Designing a minibinder against the WD40 protein SMU1

The binder covered a surface of β-strands and adjoining loops on the fungal WD40 repeat-containing protein SMU1, where hydrophobic side chains lay among charged ones. All structures and binding changes described here were predicted by computation, and none was observed in an experiment.

Target sequence: MWDLKTGELLRTFAGHTRGLACVQFDGKTIVSGSSDQLIKVWEADSGQCIQTLRGHKDLVRTLHFTGGRRAVSGSYDQTIKVWDIVSGECTLDLKDVHTSWVFDVQFDTSRIVSTSQDQKIVIWDFSKELHVSDID

Starting binder, 76 residues: MKKRKKYDVIFAALYGGKPVKDPKILRRRLKRILKRAGFELTEKQIDKAIKSNLKQVEKGKLYPKYEGDFEKVLNQ

This is the structural model for those sequences.
Amino acid sequence: MWDLKTGELLRTFAGHTRGLACVQFDGKTIVSGSSDQLIKVWEADSGQCIQTLRGHKDLVRTLHFTGGRRAVSGSYDQTIKVWDIVSGECTLDLKDVHTSWVFDVQFDTSRIVSTSQDQKIVIWDFSKELHVSDID
Amino acid sequence: MKKRKKYDVIFAALYGGKPVKDPKILRRRLKRILKRAGFELTEKQIDKAIKSNLKQVEKGKLYPKYEGDFEKVLNQ
């Protein structure tokens, strides 16, 4: 990590030995995914790797992280995983719908939207739906 | 690699939800969710998605395998 004002090296984020495929940053916490199948969580100010999230079986192509505890990852292993970045736990593993590389994931409140080389857009809805005001 | 193609849209209701059977409600939900996710689909693409999802609902095919705890995810 470099300081854009001075060009000084502020932090070195060692740990991914292969190309990074995705990075997300909320101003304090960095979440990175790589072709080494790993997701790493870093504290930006210290440069410390505070979690390594294991479980994907291929390149981690995409991440969604907007702060807080939840990160969502999509991989060439055809799965989508939800993580608690504080505990390091994989809290949800979504499989058997995408049949090729997952290219993009996004989440909001109670839904994940994913895209894949299999030419599908999948909406994973895990809301307790009937208690939401749906005026449509 | 594959070029820009038509997307098949699948609505997978995982936890506590029932499959949406009313095509008017399904259309509204798909359009809202997909627009928030940054997708601009044509009405023809959405019509195809509605037909495909209603067919899957009739076949009971909206229960993909998953592992985990949705309540933990919702409370994160």

The binder's strand, around residues 8 to 14, made backbone hydrogen bonds with target Q119, I121, I123 and D125. Its first helix lay against target R111, V113 and I123, while a late loop and the third helix covered target V82, L92 and F126. Each trial mutated the baseline, the best design so far, and was compared with it. Mutations always refer to the binder.

Trial 1 combined F11H, R29H and F39Y. In the strand, F11 had packed on target I123 and D125. R29, in the first helix, had formed a salt bridge with target D134, and loop residue F39 had rested on target T115 and I121. Computed binding went down sharply. The variant could not be placed reliably, but adding polarity at two hydrophobic contacts while giving up a dependable positive charge may have been costly.

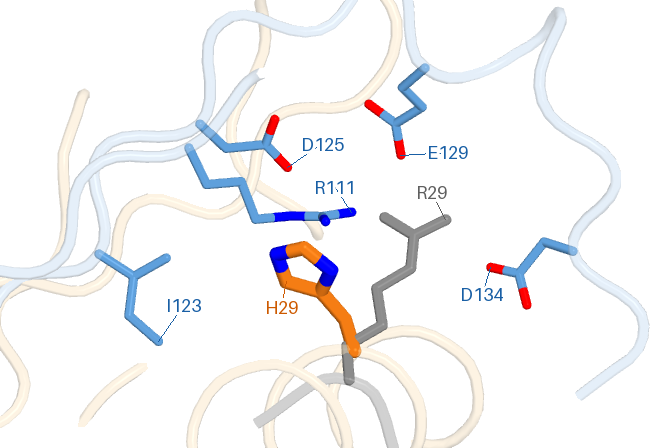
R29H on the baseline pose near target D125, E129 and D134, with the old side chain gray, the new one orange and target residues blue. The close-ups each come from a single predicted structure, whose polar contacts are dashed; some don't hold up in repeat predictions, and the text doesn't count them.

Trial 2 made Y7M and A37L. Y7, just before the strand, had lain against target Q119, K120 and I121. A37, in the first helix, had touched target V113 and hydrogen-bonded through its backbone to target Q106. The pair underperformed in silico and gave no dependable pose. Methionine lacks tyrosine's flat packing face, and leucine may have fitted poorly in alanine's place.

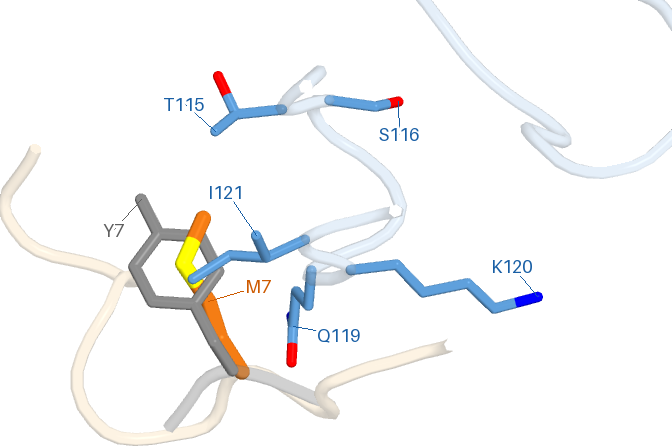
Y7M beside target Q119, K120 and I121.

Trial 3 introduced K65Y, L74Q and Q76E. Loop residue K65 had bonded to the backbone of target K95 and touched target D96. L74, in the third helix, had packed on target S110 and F126, while Q76 had met target R70 and D84 and hydrogen-bonded to target W83 and T91. The calculation strongly disfavored the set, leaving its placement uncertain. Possible costs were a polar group against target F126 and a negative charge near target D84.

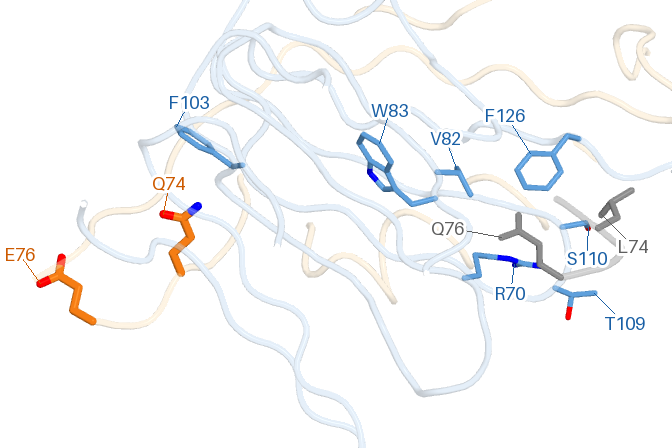
Q76E and L74Q on the baseline pose, with target R70, W83, S110 and F126.

Trial 4 paired M1A with A37H. M1 had made no lasting contact, whereas A37 had sat against target Q106 and V113. The variant underperformed badly in silico. No trustworthy pose emerged, but a bulky ring at the interface seemed a likelier cause than trimming the first residue.

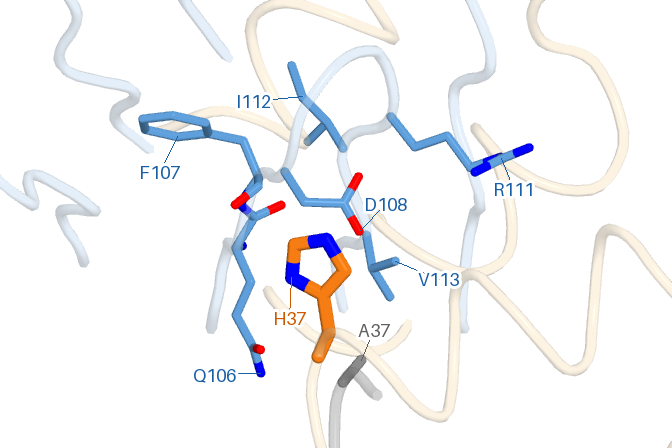
A37H on the baseline pose near target Q106 and V113.

Trial 5 tested I10Y, F11I and Y66L. I10 had packed on target K120 and V122 and paired with the backbone of target I121 and I123. F11 had touched target I123 and D125, and loop residue Y66 target L92. Computed binding was essentially unchanged, and the baseline stayed. Y10 kept the backbone bonds and packed on target V97 and V122, I11 retained target I123, and L66 moved to target L94. Binder E71 stopped packing on target K128. One set of hydrophobic contacts had apparently been exchanged for a comparable one.

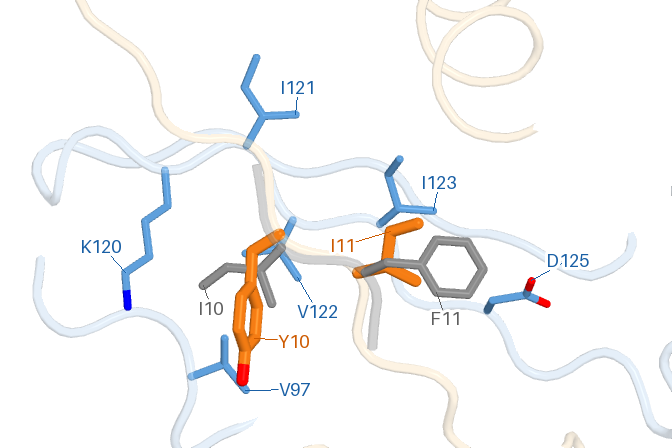
I10Y and F11I with target V97, V122 and I123.

Trial 6 brought together F11W, G17Q and K72E. F11 had rested on target I123 and D125, loop residue G17 had grazed target S127, and K72, in the third helix, had formed a salt bridge with target E89. The combination was computed to be highly unfavorable, with no convincing bound arrangement. Reversing the charge at 72 probably turned attraction into repulsion, and tryptophan may have been too large.

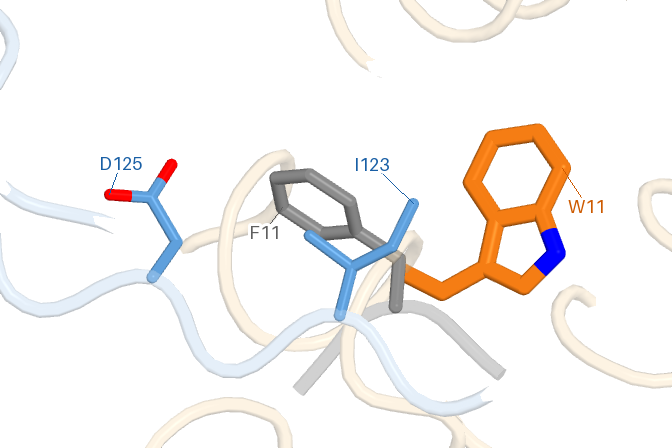
F11W on the baseline pose beside target I123 and D125.

Trial 7 made F11H and L34A. Both F11 and L34, a residue of the first helix, had packed on target I123, with F11 also touching target D125. Computed binding fell steeply. The pose was unresolved, but making one side chain polar and shortening the other plausibly stripped hydrophobic cover from target I123.

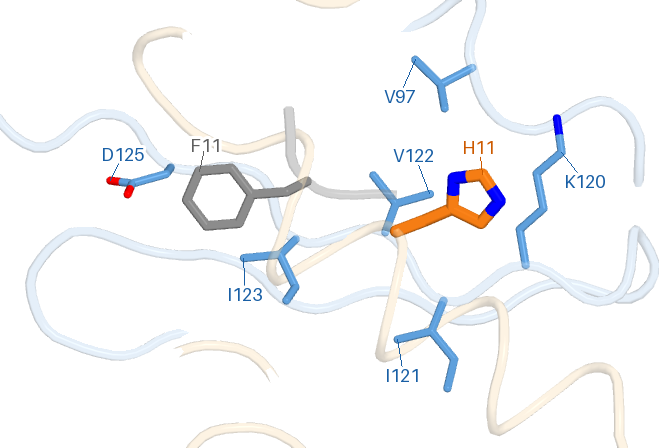
F11H on the baseline pose near target I123 and D125.

Trial 8 combined F11L, I33V and K65E. F11 had contacted target I123 and D125, I33 in the first helix target R111 and I123, and K65 target K95 and D96. This set was heavily disfavored by the calculation and could not be positioned with confidence. Glutamate beside target D96 may have been repelled, and even conservative changes around target I123 could have loosened the fit.

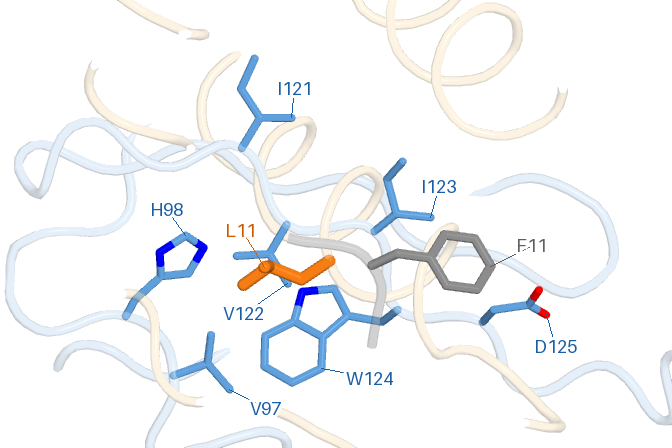
F11L on the baseline pose with target I123 and D125.

Trial 9 introduced R36K and E67Y. R36, in the first helix, had formed a salt bridge with target D108. Loop residue E67 had made one with target K95 and bonded to the backbone of target D93, close to that residue's like charge. Computed binding dropped a long way, and no reliable pose remained. Tyrosine could not form the bridge to target K95, and lysine may have imitated arginine's geometry poorly.

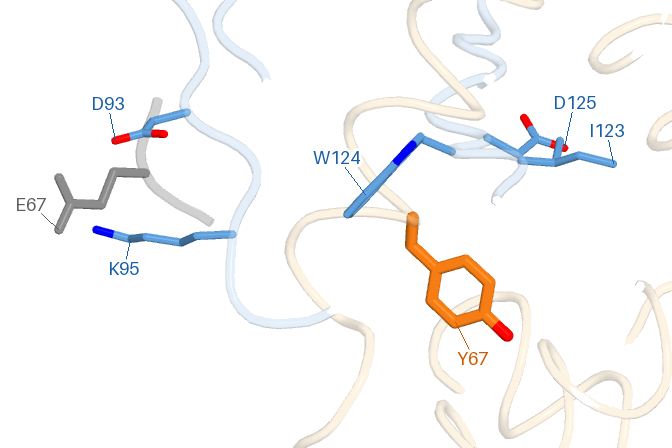
E67Y on the baseline pose near target D93 and K95.

Trial 10 paired F11I with Y15D. F11 had packed on target I123 and D125, and Y15, in the loop after the strand, on target K128. The variant outperformed the baseline in silico and replaced it. I11 kept target I123, while D15 touched target K128 and E129 and hydrogen-bonded to the latter's backbone. Binder I25 gained contact with target E129, and binder E71 lost its packing on target K128. A short hydrogen-bond acceptor probably suited this polar loop, although neither mutation was tested alone.

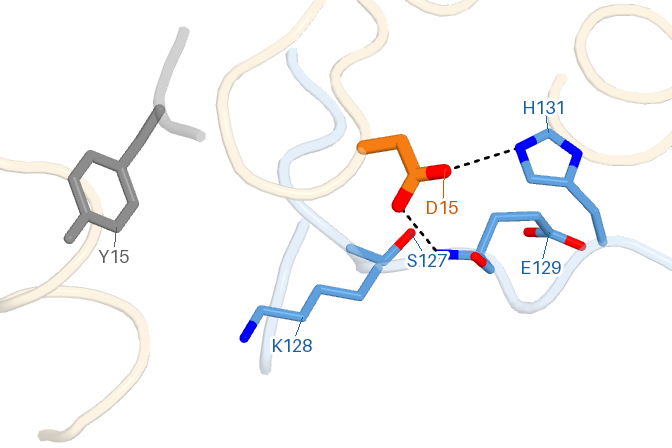
Y15D near target K128, E129 and H131, with the old binder laid onto the new pose.

Trial 11 tested D8E, A37N and L41I. D8, at the start of the strand, had paired with the backbone of target Q119 and I121. In the updated baseline, A37 had only brushed target Q106 and V113, and loop residue L41 target I121. The calculation favored the set, and all three mutations were carried forward. E8 kept the pairing and reached target K120, N37 packed on target V113, and I41 stayed marginal. Binder V9 lost contact with target I121, and binder R29 a hydrogen bond to target S127. Longer reach may have helped, though leucine and histidine at 37 had given no sign that size alone was useful.

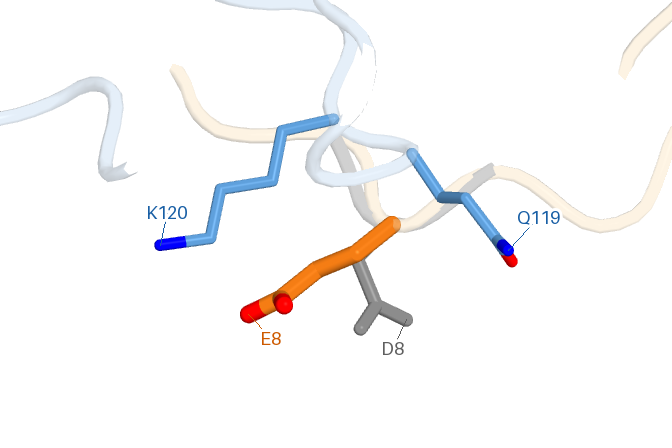
D8E beside target Q119 and K120.

Trial 12 made E8F and L14F at opposite ends of the strand. E8 had bonded to target Q119 and I121 and touched target K120, while L14 had bonded to target D125 and packed on target F126. The pair was computed to be very unfavorable, and its placement was uncertain. The rings may have crowded the strand pairing, and an acid near target K120 was gone.

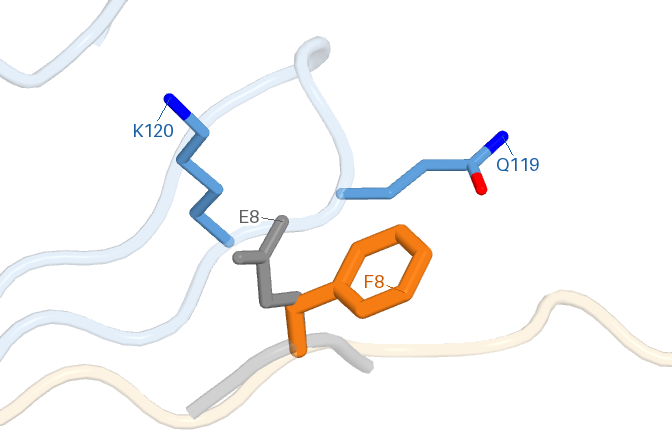
E8F beside target Q119 and K120.

Trial 13 combined D15F, P64L and F70T. D15 had hydrogen-bonded to target E129 and H131, loop residue P64 had packed on target L92, L94 and W124, and F70 in the third helix on target F126. The variant fell far short of the baseline in silico, without a credible pose. Losing hydrogen bonds, proline's rigidity and an aromatic contact could each have contributed.

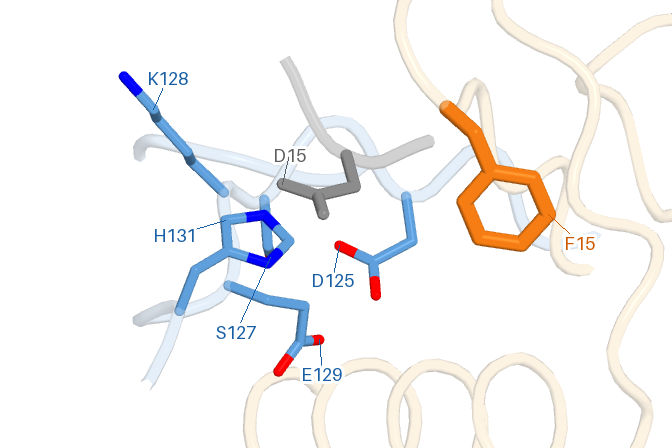
D15F on the baseline pose near target E129 and H131.

Trial 14 introduced L14K, E71D and N75L. L14 had met target D125 and F126. In the third helix, E71 had grazed target K128 and N75 had made no persistent contact. Computed binding went down greatly. No pose could be trusted, but a charged side chain against target F126 was a plausible cause.

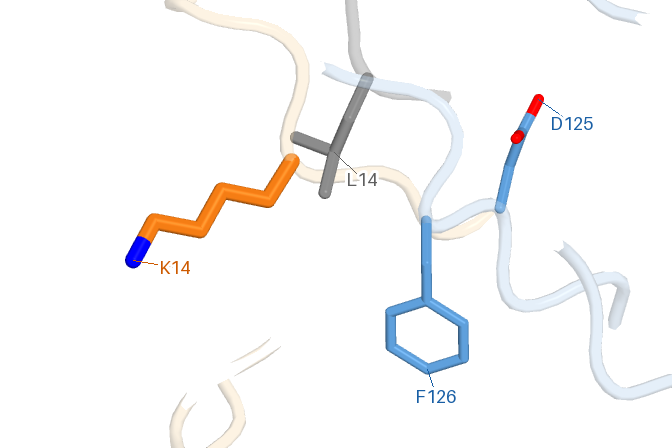
L14K beside target D125 and F126.

Trial 15 tested I10A, R28N and R29Q. I10 had packed on target K120 and V122. In the first helix, R28 had formed a salt bridge with target E129, and R29 with target D125 and E129. The calculation disfavored these changes by a wide margin. A10 retained only its backbone bonds, N28 lost contact, and Q29 made just a hydrogen bond to target D125. Gains elsewhere, including a salt bridge from binder K72 to target E89, apparently could not offset the lost packing and charge pairing.

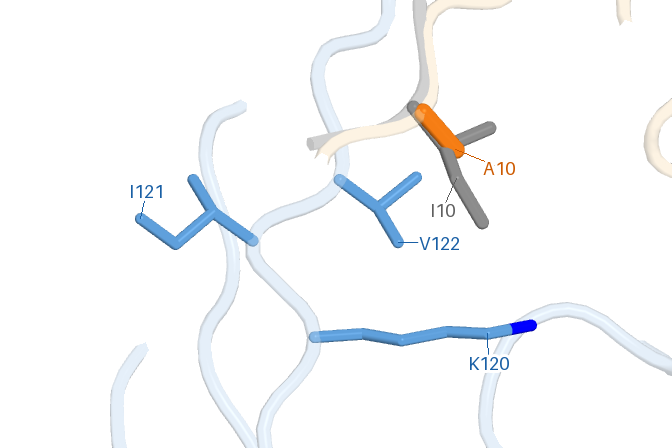
I10A with target K120, I121 and V122.

Trial 16 brought together A13E, E71K and N75S. Strand residue A13 had brushed target D125, E71 had brushed target K128, and N75 had lacked a steady partner. The set underperformed severely in silico. E13 lay near the like charge of target D125, K71 lost contact, and S75 grazed target R70. Binder I10 gained target V97, but binder E8, I11 and D15 all lost interactions, suggesting that repulsion had disturbed the strand.

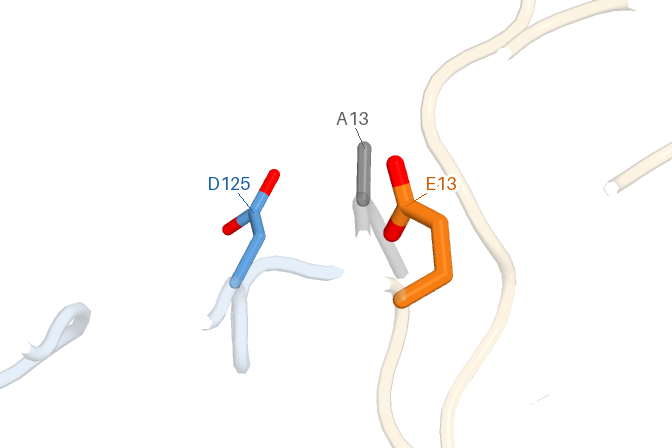
A13E beside target D125.

Trial 17 made S52E, N53H and V73F. S52 and N53, in the second helix, had made no lasting contact. V73, in the third, had packed on target L92 and hydrogen-bonded through its backbone to target R70. Computed binding went up greatly, and the variant became the baseline. F73 kept that bond and packed among target R70, V82, L92, F107, S110, R111, I112 and F126. Binder V9, Y63 and P64 gained packing, while binder E8 lost target K120. E52 and H53 stayed out of contact, so the likeliest explanation was that the ring filled a largely hydrophobic pocket that valine had left partly empty.

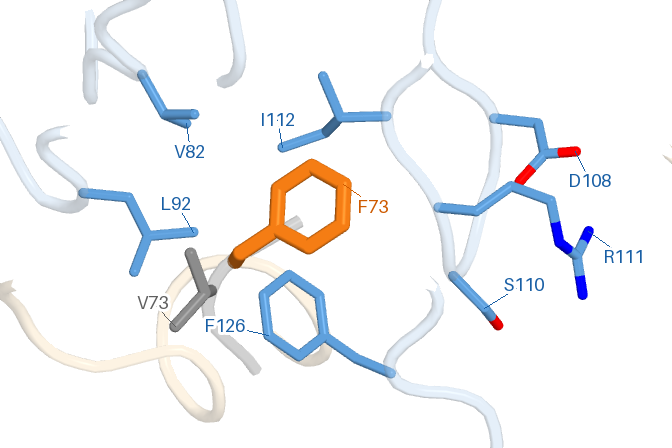
V73F among target V82, L92, I112 and F126.

Trial 18 combined R29N, D69T and F73H. R29 had formed salt bridges with target D125 and E129, loop residue D69 had bonded to the backbone of target T91, and F73 had occupied the pocket. The result was computed to be strongly unfavorable. The pose shifted: H73 only skimmed target R70, N29 moved to target V132 and S133, and T69 kept its backbone bond. Binder I11 and D15 lost contacts, while binder A12 gained target W124. Histidine was probably too polar for the pocket, though the lost salt bridges may also have mattered.

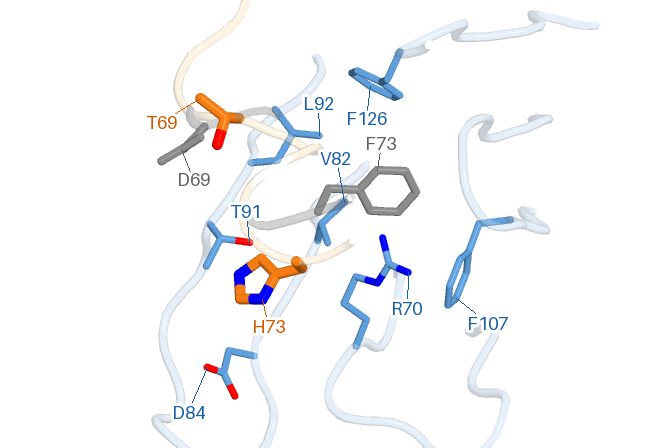
F73H and D69T with target R70, V82, T91, L92 and F126.

The best design overall came from trial 17 and carried D8E, F11I, Y15D, A37N, L41I, S52E, N53H and V73F. It far outperformed the starting binder in silico, and its interface was predicted with confidence.

Final binder: MKKRKKYEVIIAALDGGKPVKDPKILRRRLKRILKRNGFEITEKQIDKAIKEHLKQVEKGKLYPKYEGDFEKFLNQ

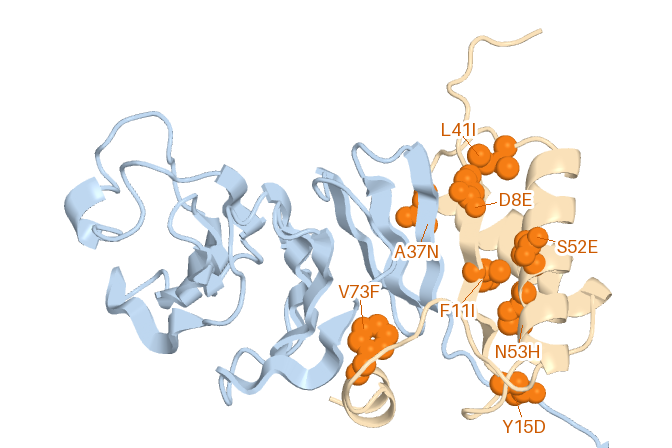
The final complex, with the target pale blue, the binder pale orange and side chains that differ from the start as orange spheres.

The predictions favored a binder whose strand paired with target Q119 to D125, supported by hydrophobic side chains: isoleucine or tyrosine at 10, isoleucine at 11, and leucine at 14 against target F126. Binder I33, L34 and F39 extended that cover over target I121 and I123. The largest computed gain came with phenylalanine at 73, among target V82, L92, F107, I112 and F126, with binder F70 and L74 packing alongside.

Around these patches, the calculation favored aspartate at 15 for the target's E129 loop, arginines at 28 and 29 facing target E129 and D125, glutamate at 67 near target K95, and lysine at 72 near target E89. It disfavored variants that put an acid beside target D125, broke those salt bridges, or made the hydrophobic anchors smaller or polar. Because every trial changed several residues, these preferences for individual positions remained inferences.